Target, a DUF2004 domain-containing protein from Planctomycetota (possibly a single domain of it): MNANLIETARRSILSAGIQSEDYPGIGLFVSHHIDELPADYWMNQTGTAKPSADAILNLLEAMEIDDEEADLDEEGEMVIDFTLPGEATQYLLSVTLDSDGQVSDIDMES

Starting antibody Fv: VH: QVQLQETGGGLVQPGASMKLSCKASGFTFTEYNIYWVRQRPGQGLEWVAWIEPADGETDYNDKVKGRATITRDTSSNTAYLQMSSLTSEDTAVYYCARRIVPSNYWGQGTTVTVSS VL: DIVLTQTPLTLPVSPGQRATISCRASQSLKSVNINFLQWYQQKPGQPPKLLVYWASRLVSGVPARFSGSGSGTDFTLTIHPVEPEDFATYFCQQSTNGSYTFGGGTKLEIK

Predicted complex (target, then binder):
Amino acid sequence: MNANLIETARRSILSAGIQSEDYPGIGLFVSHHIDELPADYWMNQTGTAKPSADAILNLLEAMEIDDEEADLDEEGEMVIDFTLPGEATQYLLSVTLDSDGQVSDIDMES
Amino acid sequence: QVQLQETGGGLVQPGASMKLSCKASGFTFTEYNIYWVRQRPGQGLEWVAWIEPADGETDYNDKVKGRATITRDTSSNTAYLQMSSLTSEDTAVYYCARRIVPSNYWGQGTTVTVSS
Amino acid sequence: DIVLTQTPLTLPVSPGQRATISCRASQSLKSVNINFLQWYQQKPGQPPKLLVYWASRLVSGVPARFSGSGSGTDFTLTIHPVEPEDFATYFCQQSTNGSYTFGGGTKLEIK
């Protein structure tokens, strides 16, 4: 997995943020998990029971992707999935990168 | 780099008060709870108190409630632990810590000795 | 108040052997598929050092000879093989309810 593409994808989520009209899945991801994960999870991961949206998004970890699957997109697109540490959720934020390495989509997935 | 440094320990008489300081650097002070944890000689670790520096919310171990106050000064990135009515049971090394997983940071500790 | 009971209090081992340290919680530490239990190492005159978090996750830079396991109320720290620098005191610690209690400690001693 290309570390530069992972960093590009991670920064795209942070830059767009929870108020993105183009990528409303970011805001949905944050609001869903604020409500569903216990205060202890947030205390352990962020040091507060009431983390900001940015603190939550900064916790995101890229999931490992089989390199062969990453190369199989017919349009040259690559999807990098992010989730919260600890396997605490089934939900992902999926970033789609086009063949030029530019972000084309960010969406909440399950 | 993240650093926490405790000061204010020393020899005190029973019944006296103490005030310990925890100076933080290398991170955004208001984003993380600061914990005080103590260790009596030859014994295990015991949490004492924590504070959220942004809003000043606190909690205390029941063993020190009523005699302990944890405060902070966000302009100097410093947390304080003040305890009164000290006894020999309060003799310990006092650590401050920023405790999140996996990024757990502790100071080197300051020793308080309560002797008659 | 969650009580953590560690056994044994003292564990004599020789370098190269396996050390197994147990921590039992008075109530389950499991929530959202996470066990809120940590393991720390402490050497004399030093602050505690985090080794394992959430029961089984190794902190970056901690040698692979350390491993944590267990779920709910019963947890184990295993060191195999024990190296000379591993002789220290080990504490489990729970991170629920905002009142982060520690076990009584296990002193790993050279046999």

The site comprised the target's helical residues Asp40, Tyr41 and Met43 through Thr46, with loop residues Leu37, Pro38, Gly47, Thr48, Lys50, Ser52 and Pro85 through Ala88. Initially the light chain lay mainly over Leu37 to Gln45 and the loop around Gly86, while the heavy chain covered Met43 to Lys50.

Numbering is sequential along each chain. Antibody residues are marked heavy or light, and unmarked residues are the target's. Each mutant was made from, and compared with, the best design so far, called the incumbent. All structures and outcomes were computed, and none was confirmed by experiment.

Light V32L + light F36Y was predicted to impair binding severely. In CDR-L1, light Val32 had rested on Leu37 and Pro38, and light Phe36 on Asp40, Tyr41 and Asn44. The mutant lengthened one side chain and added a hydroxyl to the other. It could not be placed reliably on the target, so its contacts were unknown.

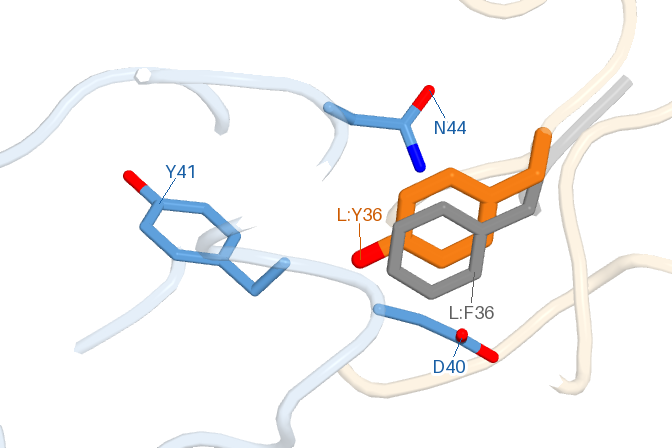
Light F36Y beside Asp40, Tyr41 and Asn44, with the old side chain gray, the new one orange and target residues blue. The close-ups each come from a single predicted structure, whose polar contacts are dashed; the text counts only contacts that most of the models share.

For light F36M + light N97S, the prediction was again much weaker binding, with no dependable pose. Methionine lacks the flat ring that had lain against the target helix, which may have mattered. Light Asn97 in CDR-L3 had hydrogen-bonded to Asp40 through its backbone, something serine could in principle also do.

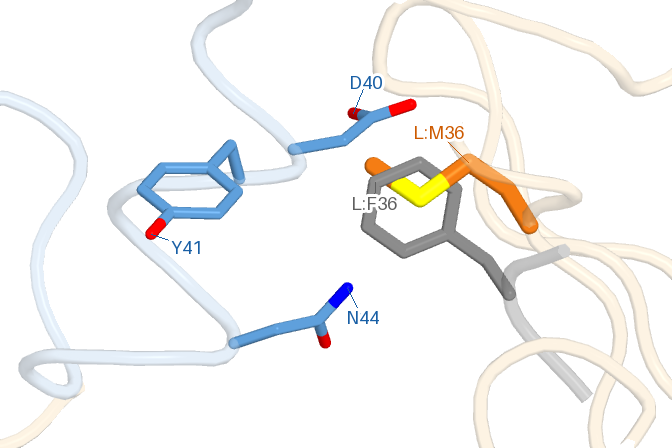
Light F36M near Asp40, Tyr41 and Asn44.

Light S31G + light V32E was predicted to impair binding greatly and left the pose uncertain. Light Ser31 had only grazed Pro38, but glycine may have loosened the loop. Glutamate put a charge where valine had met nonpolar Leu37 and Pro38, plausibly a poor match.

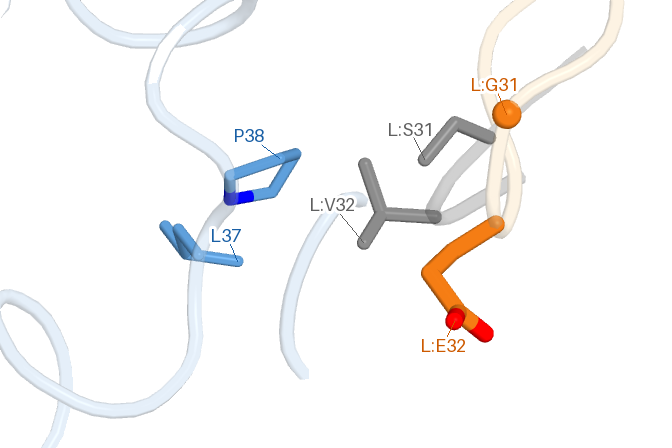
Light S31G + light V32E overlaid on the earlier pose, with Leu37 and Pro38.

Heavy I100V + light V32I was predicted to improve binding and became the incumbent. In CDR-H3, the smaller heavy Val100 kept Gln45 and Thr46 but gave up Asn44. Light Ile32 held on to Pro38 and traded Leu37 for Tyr41, while heavy Tyr32 came to rest on Thr46. Both replacements preserved a branched, nonpolar side chain and may have refined the fit, though their shares could not be separated.

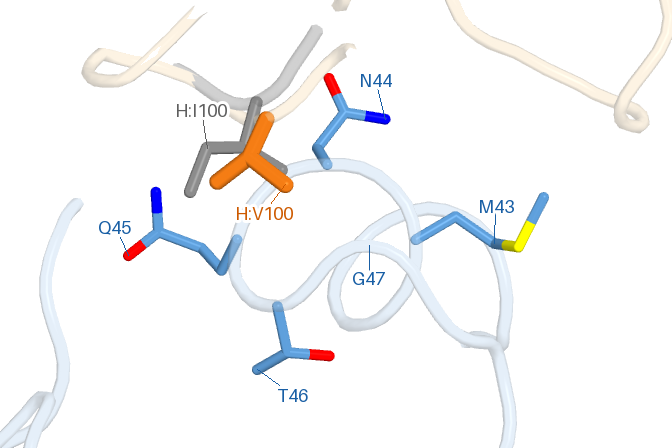
Heavy I100V alongside Met43 through Gly47.

A large loss of binding was predicted for heavy D55E + light Q38L, and no reliable pose emerged. Heavy Asp55 in CDR-H2 had made no consistent contact, and light Gln38 had only brushed Asn44. Those contacts did not explain the result.

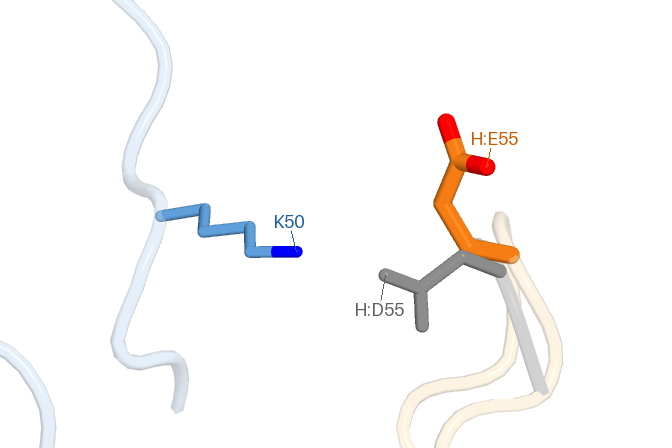
Heavy D55E overlaid on the earlier pose, with Lys50.

Heavy E52D + heavy R99L was predicted to improve binding greatly, and both replacements were carried into the new incumbent. In CDR-H2, heavy Asp52 kept the hydrogen bond to Thr48 with a shorter side chain. Heavy Leu99 in CDR-H3 lightly touched Met43 and Asn44, where arginine had grazed Met43. Light Thr96 gained Asp40, while heavy Trp50 lost Met43, heavy Val100 lost Thr46 and light Ile34 lost Gly86. These shifts did not account for so large a gain. A less flexible hydrogen-bond partner, or the removal of a charge beside Met43, may have helped.

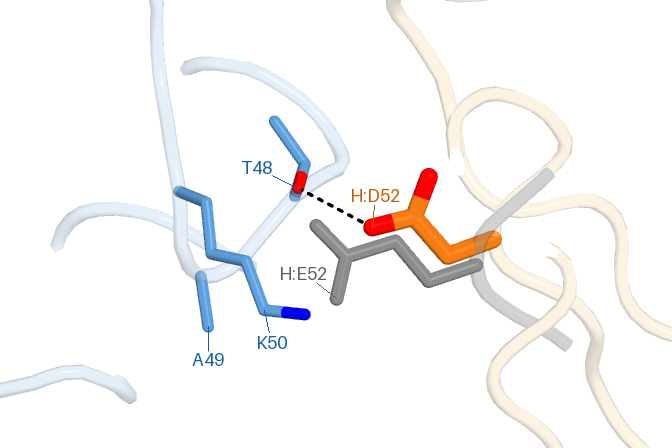
Heavy E52D near Thr48, Ala49 and Lys50.

Light I32L + light I34V was predicted to impair binding sharply. Both isoleucines had pressed against Tyr41, and neither replacement did: light Leu32 kept only Pro38, and light Val34 just reached Gly86. A new hydrogen bond from light Asn33 to the Glu87 backbone evidently did not make up for the lost packing on the aromatic ring.

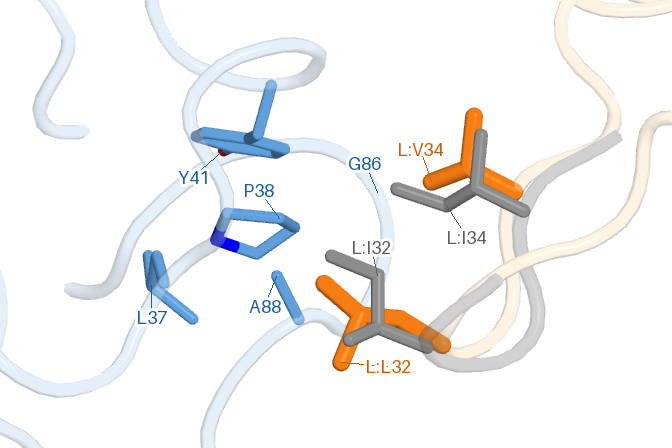
Light I32L + light I34V with Leu37, Pro38, Tyr41, Gly86 and Ala88.

With heavy D55L + light N97D, predicted binding fell steeply and the pose became uncertain. In this incumbent, heavy Asp55 formed a salt bridge with Lys50, which leucine cannot make. Light Asp97 introduced a negative charge where asparagine's backbone had bonded to acidic Asp40. Either the lost attraction or the added repulsion could have been responsible.

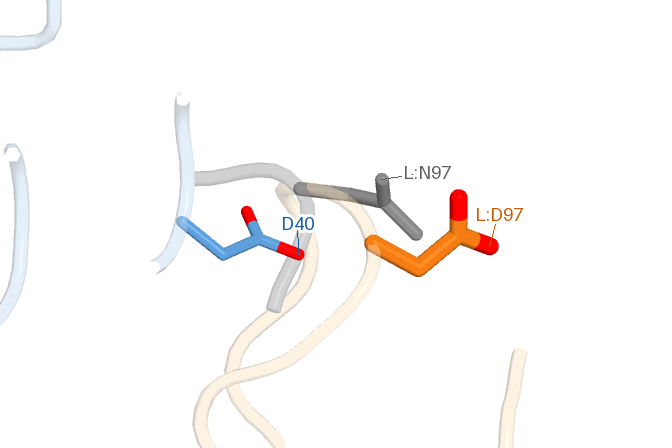
Light N97D beside Asp40.

Light F36L + light Q38G was predicted to impair binding heavily. Light Leu36 still met Asp40 and Asn44 but missed Tyr41, and light Gly38 lost the faint touch on Asn44. Light Trp54 in CDR-L2 also left Tyr41. Heavy Val100 moved from Gln45 to Thr46 and Gly47, and heavy Val101 lost its backbone hydrogen bond to Gln45, although heavy Trp50 regained Met43. The smaller side chains seemed to leave the helix less well supported.

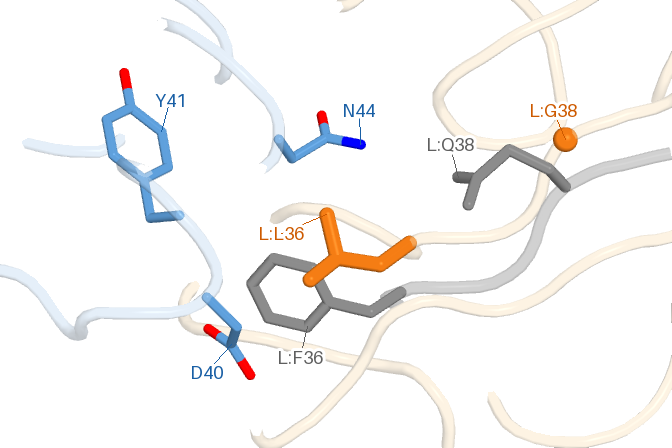
Light F36L + light Q38G with Asp40, Tyr41 and Asn44.

Much weaker binding was predicted for heavy V100Q + heavy P102K, despite several new contacts. Heavy Gln100 added Thr46 to Gln45, and heavy Lys102 formed a salt bridge with Glu61 where proline had skimmed Gln45. Heavy Trp50 gained Met43 and light Trp54 gained Pro85. However, heavy Val101 lost its bond to Gln45 and light Thr96 left Asp40. Proline restricts the backbone, so its removal may have unsettled CDR-H3.

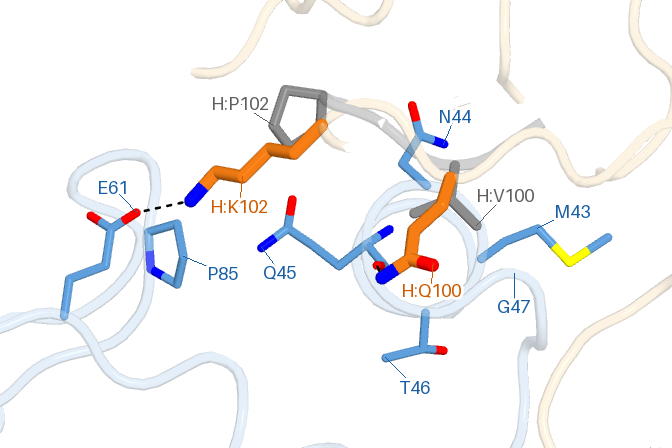
Heavy V100Q + heavy P102K with Met43 through Gly47, Glu61 and Pro85.

Heavy Y35V + heavy D52T was predicted to impair binding. In CDR-H1, heavy Val35 no longer reached Met43 as the tyrosine had, and heavy Thr52 merely grazed Thr48 without the hydrogen bond. Packing was gained on Met43, Pro85 and Gly86, but light Trp54's packing on Asn44, heavy Val101's bond to Gln45 and light Thr96's contact with Asp40 disappeared. Both new side chains probably lacked the necessary reach.

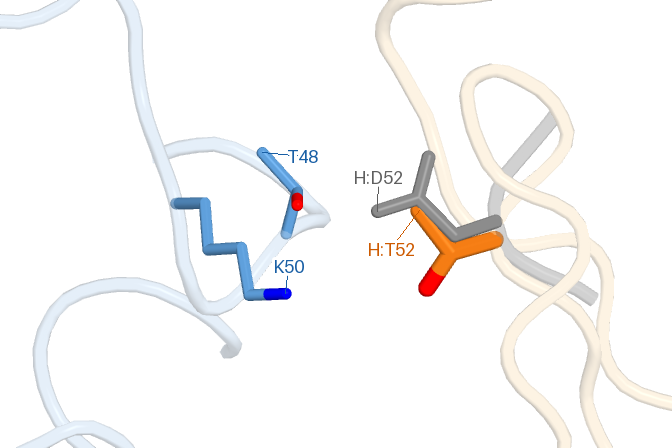
Heavy D52T near Thr48 and Lys50.

Heavy V100P + light F36Y was predicted to impair binding substantially. Heavy Pro100 sat on Thr46 and Gly47 instead of Gln45. Light Tyr36 retained all of phenylalanine's partners, yet light Ile32 lost Tyr41 and light Thr96 lost Asp40. Proline may have distorted CDR-H3, or the hydroxyl may have nudged the light chain aside.

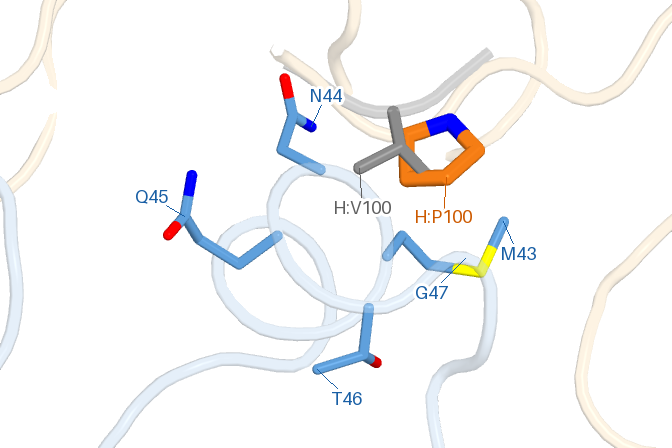
Heavy V100P alongside Met43 through Gly47.

Light I34Y + light W54K brought a large predicted loss of binding and no trustworthy pose. Light Trp54 had covered Tyr41, Asn44, Gln45 and Gly86 and hydrogen-bonded to Asn44. A thin, charged lysine was unlikely to replace that broad surface, and tyrosine may have been too bulky where light Ile34 had met Tyr41.

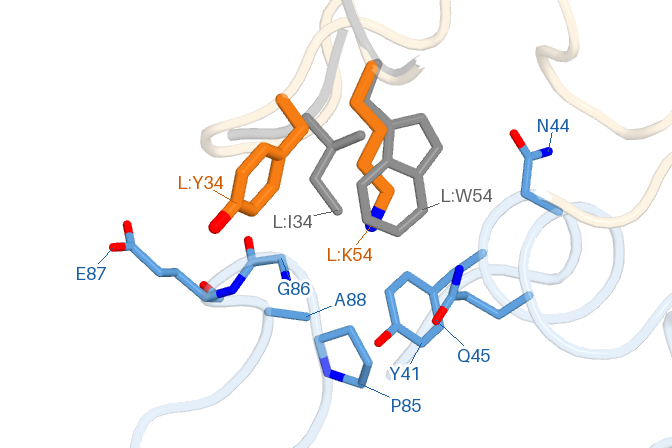
Light I34Y + light W54K overlaid on the earlier pose, with Tyr41, Asn44, Gln45 and Pro85 through Ala88.

Light F36Q + light W54T was likewise predicted to impair binding severely, and the complex could not be modelled with confidence. Both aromatic rings had lain on Tyr41 and Asn44, and the smaller, polar replacements presumably left that surface poorly covered.

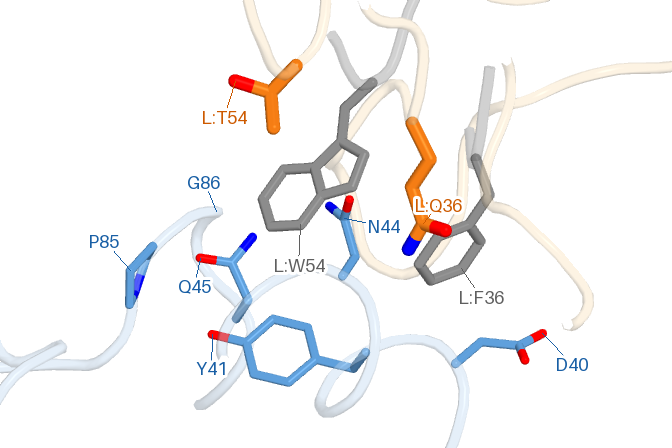
Light F36Q + light W54T with Asp40, Tyr41, Asn44, Gln45, Pro85 and Gly86.

For heavy E31D + light F36L, binding was predicted to weaken. Heavy Asp31 in CDR-H1 kept faint contact with Thr46, Gly47 and Thr48 but not Ser52. Light Leu36 retained only Asp40, losing Tyr41 and Asn44. Light Ser31 gained a hydrogen bond to Asp40, while light Thr96 and light Asn97 lost their hold on it. The missing ring seemed the likelier cause, since leucine here had failed to reach Tyr41 before.

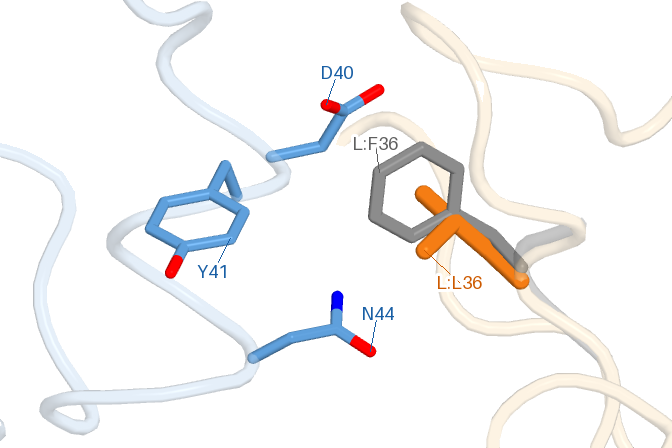
Light F36L beside Asp40, Tyr41 and Asn44.

Heavy Y32D + light S31K was predicted to impair binding greatly, and the pose shifted. Heavy Asp32 lay against Met43, whereas the tyrosine had rested on Thr46, and light Lys31 made firmer contact with Pro38 than serine had. Heavy Asn33 lost its packing and backbone hydrogen bond with Gly47, and heavy Val100 left Gln45. Either new charge might have displaced the heavy chain from that turn.

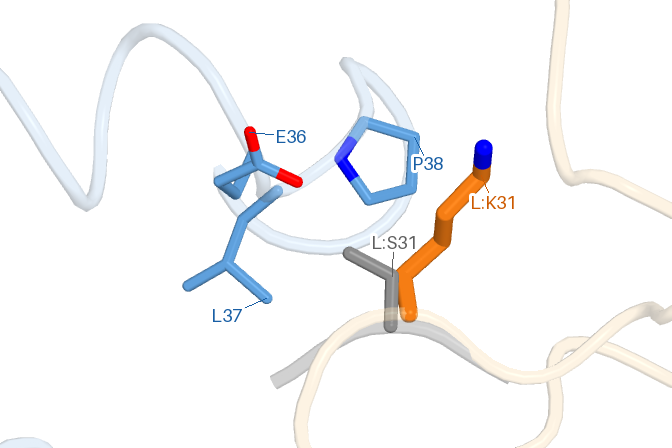
Light S31K with Glu36, Leu37 and Pro38, the earlier antibody overlaid on the new pose.

The best design overall carried heavy E52D + heavy R99L + heavy I100V + light V32I. Its interface was modelled with confidence, and it was predicted to bind far better than the starting Fv.

Final sequence: VH: QVQLQETGGGLVQPGASMKLSCKASGFTFTEYNIYWVRQRPGQGLEWVAWIDPADGETDYNDKVKGRATITRDTSSNTAYLQMSSLTSEDTAVYYCARLVVPSNYWGQGTTVTVSS VL: DIVLTQTPLTLPVSPGQRATISCRASQSLKSININFLQWYQQKPGQPPKLLVYWASRLVSGVPARFSGSGSGTDFTLTIHPVEPEDFATYFCQQSTNGSYTFGGGTKLEIK

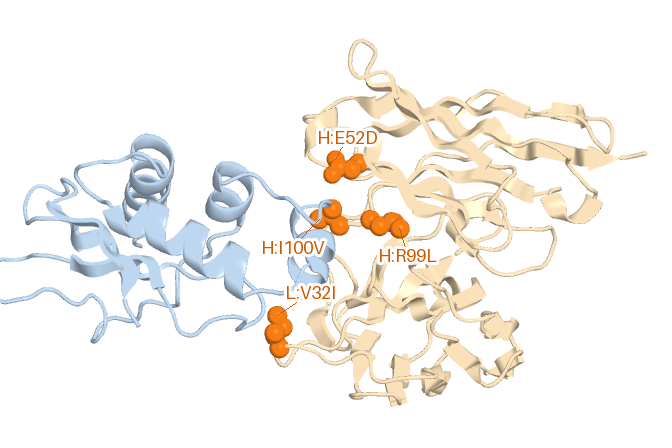
The final complex, with the target pale blue, the antibody pale orange and the side chains that differ from the start as orange spheres.

Because replacements came in pairs, the preferences at individual positions remain inferences. The predictions favored close nonpolar packing around Tyr41 and Asn44, with aromatic rings at light Phe36 and light Trp54 and isoleucines at light 32 and 34. Asn44 also took hydrogen bonds from light Trp54, light Ser95 and the backbone of heavy Val101, while light Thr96 and light Asn97 met Asp40. On the heavy chain, they favored Tyr32 against the target's Thr46, Tyr35 against its Met43 and Asn33 bonded to its Gly47 backbone. Heavy Asp52 suited Thr48, heavy Asp55 and heavy Glu57 paired with Lys50, and compact nonpolar side chains suited heavy 99 and 100.

The predictions argued against replacing the interface's aromatic rings, giving up packing on Tyr41, placing acids beside Pro38 or Asp40, and disturbing the CDR-H3 backbone. New contacts at the edge of the site did not compensate when the hold on the central helix loosened.